The binder covers a mixed surface on its target, a Knr4/Smi1-like domain-containing protein from Actinomycetes. Helical stretches present charged side chains interspersed with nonpolar ones, while nearby loops offer asparagines, acidic groups and an arginine. The starting design is a 64-residue minibinder that meets this surface mainly through its second and third helices.

Target sequence: MSRSYLMLPRALTRLFHIAPVPGEPRRKEWGEVERCLGVGLPADYKELIHLYGGSNWDDYVYVLEPGCLNENYDLVEWAERQAEDLEDLWEFEKKPAELEAEGSRVIPWATTDNGECLYWLVRPGVEPDRWTVMVNEARGDRWEHFSVSCTDFLASALDGELQSDILSSLFPRAPHEFRQLTAV

Starting binder: MLKFKFKLFFDFKFNAADFRFFLREFYKELKAMKKEGASDEEIEEFKEEFDKLYDEALEEKEKR

Co-folded model of the target and the binder:
Amino acid sequence: MSRSYLMLPRALTRLFHIAPVPGEPRRKEWGEVERCLGVGLPADYKELIHLYGGSNWDDYVYVLEPGCLNENYDLVEWAERQAEDLEDLWEFEKKPAELEAEGSRVIPWATTDNGECLYWLVRPGVEPDRWTVMVNEARGDRWEHFSVSCTDFLASALDGELQSDILSSLFPRAPHEFRQLTAV
Amino acid sequence: MLKFKFKLFFDFKFNAADFRFFLREFYKELKAMKKEGASDEEIEEFKEEFDKLYDEALEEKEKR
């Protein structure tokens, strides 16, 4: 195989038209990350992190990265802490229907500058490559479910093909902005 | 009081990482209120005050 990047998910090709791949690909020990999380992660997310790392899109969406140089956006820390925070939220707020089935849960993959959270919906028996996206307003019980992958969500939200009633009406921006997350 | 702490936070900073910290503090206070016998109405009023402070901060942030 002469060019492995020819196998990229189509959503990543869409993202490339918004922001060129910055510098050298980042290598991750995904086995260790997945052992810490207790679950495999989607291949499209792994490639997103490989190409772009932890990143900010339009000064609004923060994509989480395992071992992010900005420790505020570390995927593993977020996954552990957010599970605790959701237990607190659900003591006072109603769970969405998608999470009422036994074994259903969420894993965060992005957050926003206004505190919204973007999750994978994780269900028993569903392979990581088939996980879909949920959005929560963070301070209450509003949730949305989108039957798309995380990279499809990001690309579609950026180009206006997907609209969330929870995310800021000022997102996406024109022109788009992109930056990699760096140490604080 | 804790709500003054939230107001100061929203007046000076507002970003995803710091919001996450203050959201945790908010739910910890709700749990303490419930344990101390606060009524459902008192709990809802506290939630509404937090939401008001958040909405005011968001409006100010978006003006920039």

All structures and binding outcomes described here are computed predictions, and none has been measured. Each mutant is built on and compared with the baseline, the best design so far.

Problem: Does the pair A17H and L30V, in helix 2, render the binder less effective at binding the target?

Solution: Yes, it is predicted to be less effective. H17 keeps alanine's contact with target N72 and adds a hydrogen bond, while V30 still rests against target F92. The shorter valine may fit that ring less snugly, but the contacts cannot assign the loss to either change.

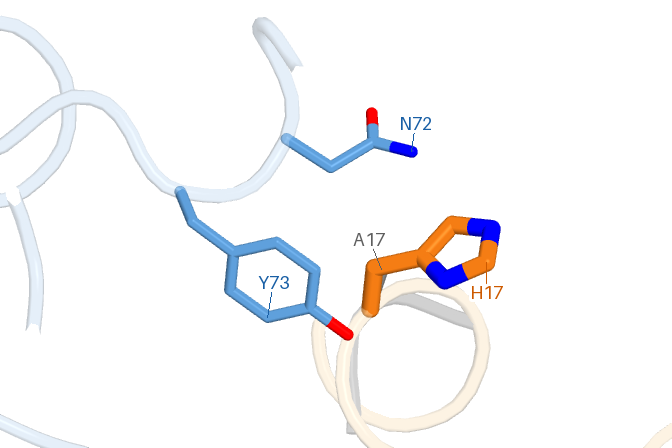
A17H beside target N72 and Y73, with the old side chain gray, the new one orange and target residues blue. Throughout, dashed lines are the polar contacts of just the one model drawn; the description keeps to bonds found in a majority of the models.

Problem: How does L58I, in helix 3, rate as a modification to binding?

Solution: Beneficial, according to the prediction, and this mutant becomes the baseline. Isoleucine lies against target N114 just as leucine does, and binder E62 gains a hydrogen bond to that asparagine. Moving the side chain's branch closer to the backbone may settle the helix more comfortably against the target loop.

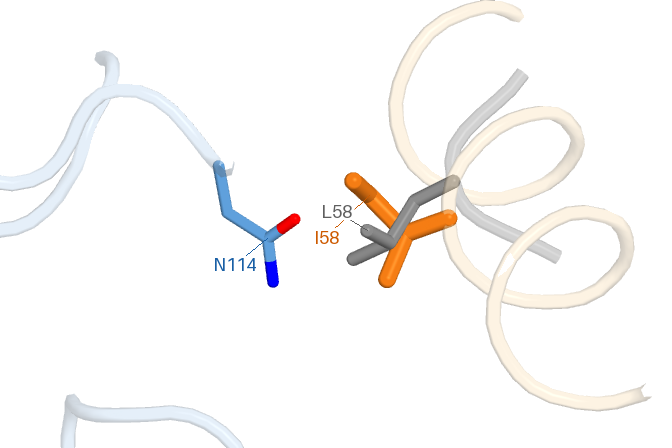
L58I beside target N114.

Problem: Do F14Y, in a binder loop, and L30I together favour or disfavour binding?

Solution: They are predicted to disfavour it. F14 rests on target N114, whereas the more polar Y14 only grazes target D113. I30 still meets target F92, but binder K31 loses contact with that residue and binder K47 loses its hydrogen bond to the F92 backbone. Either change could be responsible.

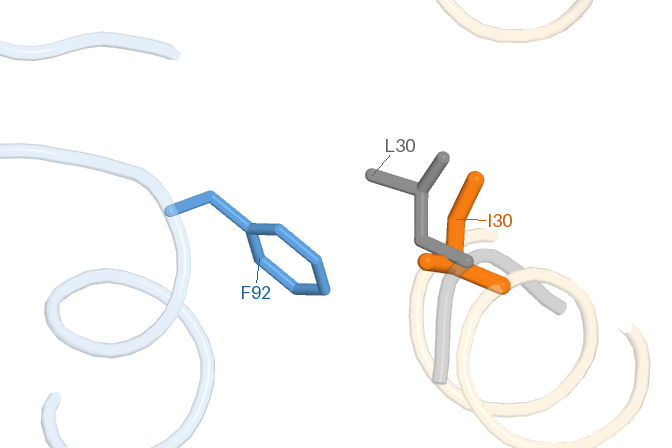
L30I beside target F92.

Problem: Does K61Y, near the end of helix 3, make the binder less effective?

Solution: Yes, modelled binding is weaker. K61 forms a salt bridge with target D113 and hydrogen-bonds to its backbone and to target N114. Tyrosine touches and hydrogen-bonds to D113, but carries no charge and drops the bond to N114. This acidic loop seems better served by lysine.

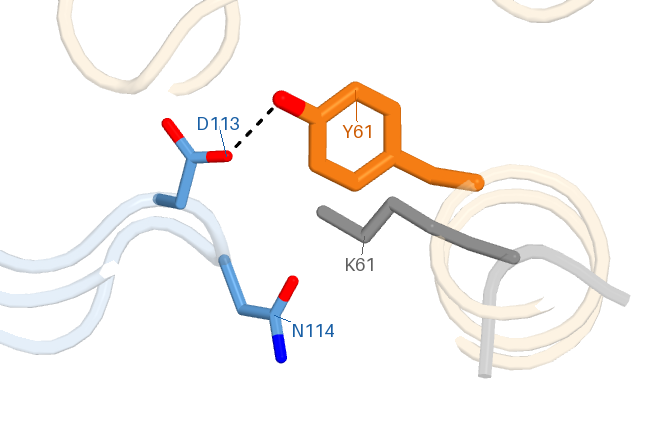
K61Y with target D113 and N114.

Problem: How should we rate Y54W with K61Q, both in helix 3?

Solution: Most likely harmful, by the prediction. W54 lies against target A138 and R139 but, lacking tyrosine's hydroxyl, gives up the hydrogen bond to the backbone of target N114. Q61 preserves lysine's hydrogen bonds without the salt bridge to target D113. Each change sacrifices a polar interaction, and their costs cannot be separated.

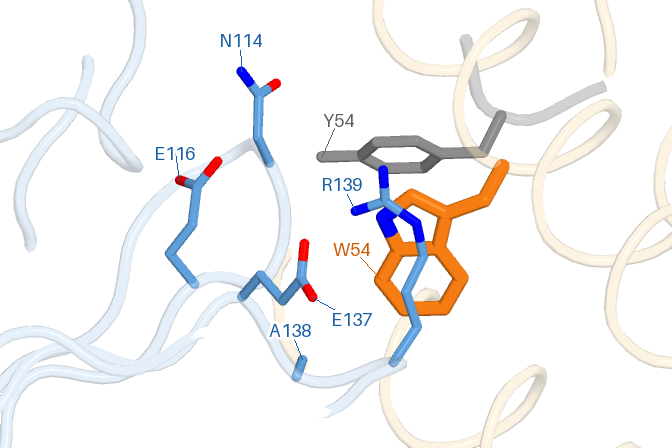
Y54W among target N114, E116, E137, A138 and R139.

Problem: Is binding favoured or disfavoured by L23T and R24K, in helix 2?

Solution: Neither, as predicted binding is about the same, and the baseline stays. L23 leans on target R139, while the smaller T23 only brushes target A138. K24 remains against target R81 and D85 but loses arginine's salt bridge to D85. New contacts from binder Y27 to target E93 and the G140 backbone may compensate.

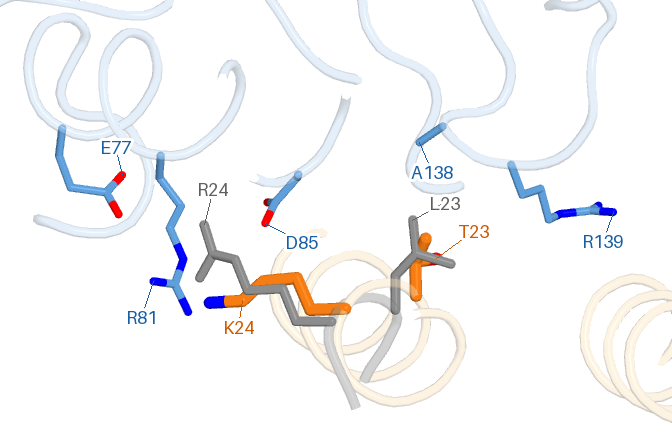
R24K and L23T with target E77, R81, D85, A138 and R139.

Problem: Do R20E and F26W, in helix 2, leave the binder less effective?

Solution: Yes, weaker binding is expected. Reversing the charge at position 20 trades a salt bridge with target E77 for one with target R81, and places the glutamate near the like charge of target D85. W26 barely reaches target R139, on which F26 rests. Repulsion is a plausible cause, though neither change is isolated.

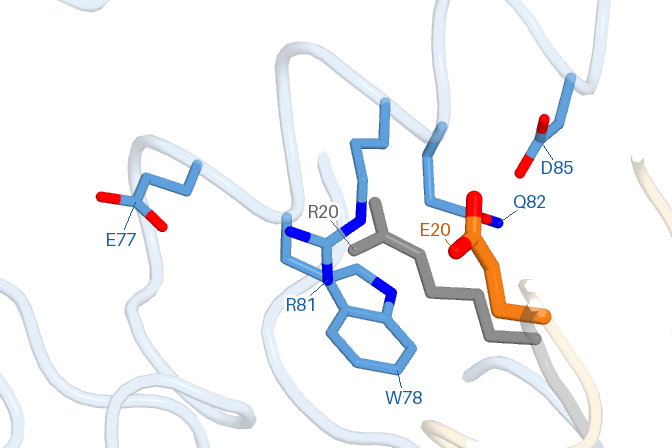
R20E with target E77, W78, R81, Q82 and D85.

Problem: What is the verdict on K31R in helix 2 combined with F50V in helix 3?

Solution: Harmful, the calculation suggests. R31 retains lysine's contact with target F92 and salt bridge to D88, and also pairs with target E91. V50, however, loses phenylalanine's hold on target R139. An aromatic face makes a good partner for arginine, so its removal may outweigh the added charge pairing.

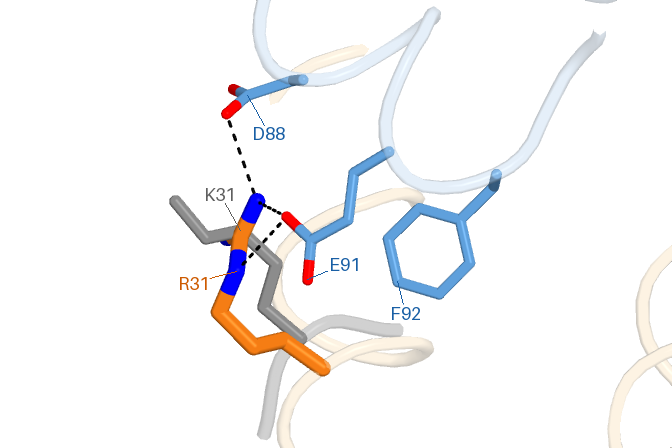
K31R with target D88, E91 and F92.

Problem: Does L30E favour or disfavour binding to the target?

Solution: It strongly disfavours predicted binding. L30 sits against target F92, but E30 finds no stable partner, and the binder shifts on the target. Binder A17 leaves target N72, and binder R20 loses its salt bridge to target E77. A carboxylate is costly to shield from water and probably suits this nonpolar spot poorly.

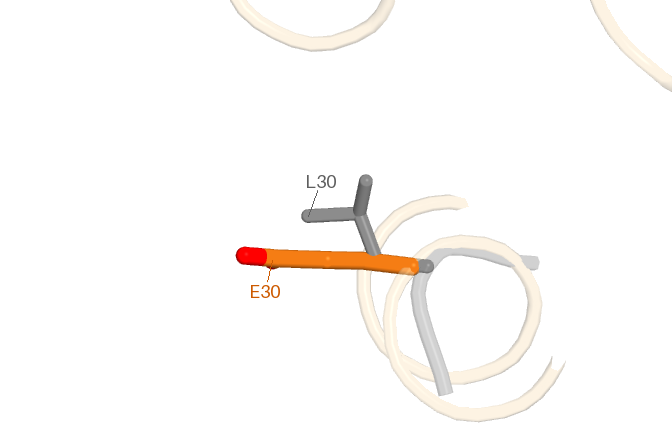
L30E, with the old binder overlaid on the new pose.

Problem: Does F50A render the binder less effective?

Solution: Yes, less effective in the model. Alanine's methyl group makes no lasting contact with the target, whereas the phenyl ring lies against target R139. This single change supports our suspicion about F50V, although the ring might also matter by bracing the binder's own helices.

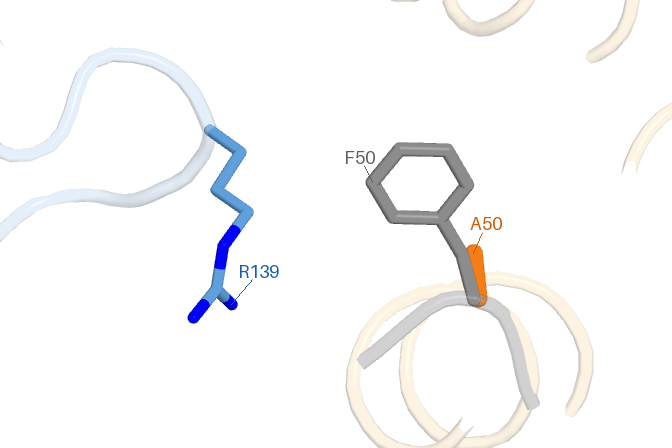
F50A beside target R139.

Problem: How does F26S rate as a modification?

Solution: Most likely neutral, by the prediction, so it is not carried forward. Serine gives up the ring's contact with target R139, and binder F50 and D51 also lose their interactions with that arginine. Meanwhile binder A16 reaches target Y73, and binder F19 reaches target D113 and N114. These gains may offset the losses, a warning against judging any contact alone.

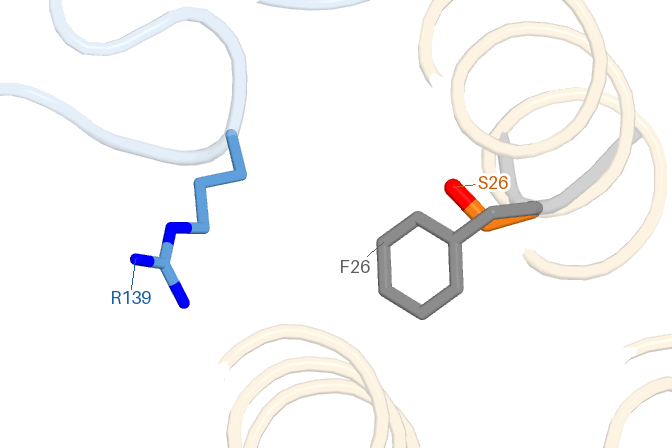
F26S beside target R139.

Problem: Do A16P and A17V, early in helix 2, favour or disfavour binding?

Solution: They favour it in the model, and both join L58I in the baseline. A16 only skims target Y62, Y73 and T111 through D113, whereas P16 settles against D113. V17 keeps the contact with target N72. Proline often suits the start of a helix and valine offers more nonpolar surface, so either or both may help.

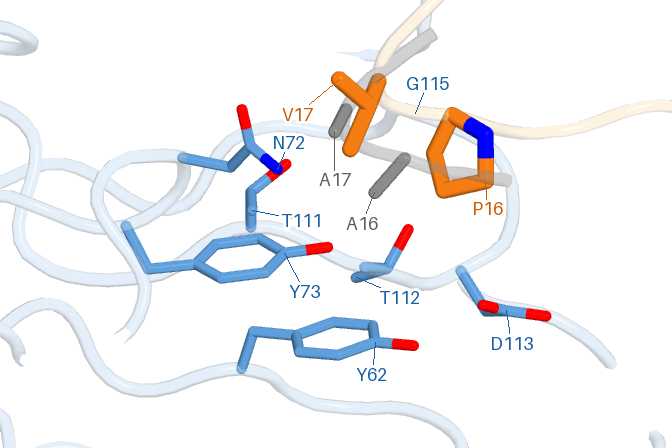
A16P and A17V with target Y62, N72, Y73, T111, T112, D113 and G115.

Problem: Does R20E paired with L30H make the binder less effective?

Solution: Yes, it is predicted to be far less effective. E20 again pairs with target R81 while sitting near D85, and it forfeits arginine's links to target E77 and Q82. H30 still touches target F92 but is more polar than leucine. Penalties at both positions may be adding up, though their shares are unknown.

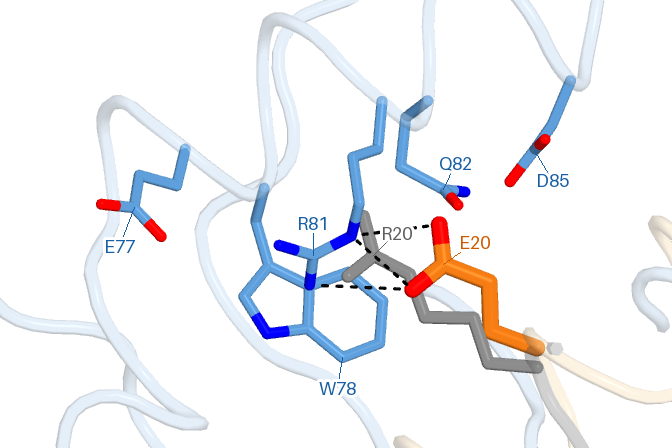
R20E among target E77, W78, R81, Q82 and D85.

Problem: How would you rate F14L?

Solution: Harmful, going by the computed result. Like tyrosine earlier, leucine loses the contact with target N114 and only just reaches target D113. Phenylalanine's particular shape may suit this binder loop. The N114 contact also disappears in the neutral mutants, however, so its loss is not a full explanation.

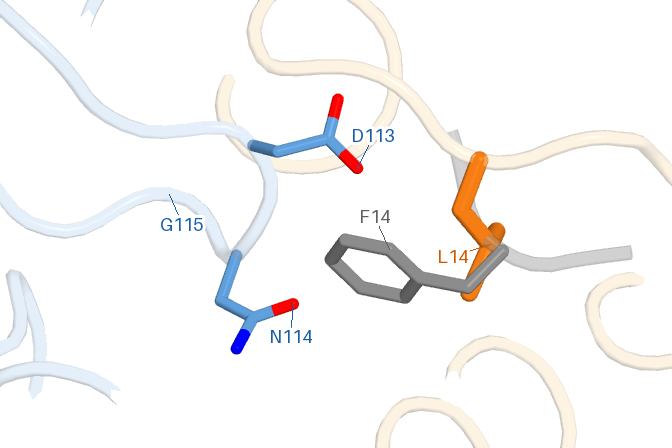
F14L with target D113, N114 and G115.

Problem: Is binding favoured or disfavoured by R20Y with R24E?

Solution: It is disfavoured in the prediction. Y20 stays on target W78 and hydrogen-bonds to the backbone of target G115, but loses the links to target E77 and Q82. E24 replaces a salt bridge to target D85 with an encounter between like charges. Together they probably match this largely acidic stretch less well.

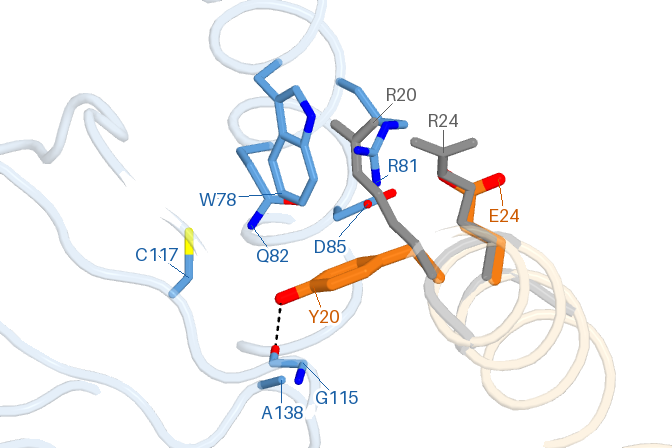
R20Y and R24E with target W78, R81, Q82, D85, G115, C117 and A138.

The best design overall carries A16P, A17V and L58I. It is predicted to bind better than the starting design, and its interface is modelled with confidence.

Final binder: MLKFKFKLFFDFKFNPVDFRFFLREFYKELKAMKKEGASDEEIEEFKEEFDKLYDEAIEEKEKR

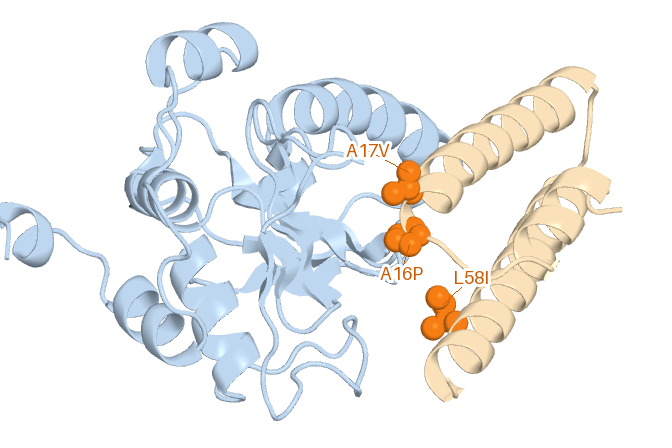
The final complex, with the target pale blue, the binder pale orange and the side chains changed by A16P, A17V and L58I as orange spheres.

What, then, does this target want? Around target F92, the predictions favour a nonpolar pad of binder L30, Y27 and I43, edged by K31 and K47, which pair with target D88 and E93. They also favour positive side chains facing other acids: binder R20 for target E77, K61 for target D113, and arginine or perhaps lysine at 24 for target D85.

Along the target's loops, the favoured binder keeps F50 and D51 at target R139, and F14 and the hydrogen-bonding Y54 at target N114. The predicted gains come from modest adjustments of shape: isoleucine at 58, and proline with valine at 16 and 17. Binder position 26 tolerates serine, and 23 accepts threonine alongside R24K.

Above all, the predictions argue against a negative charge at binder position 30. They also discourage shrinking F50 or replacing F14 or K61 and, on the evidence of paired changes only, placing acids at 20 or 24.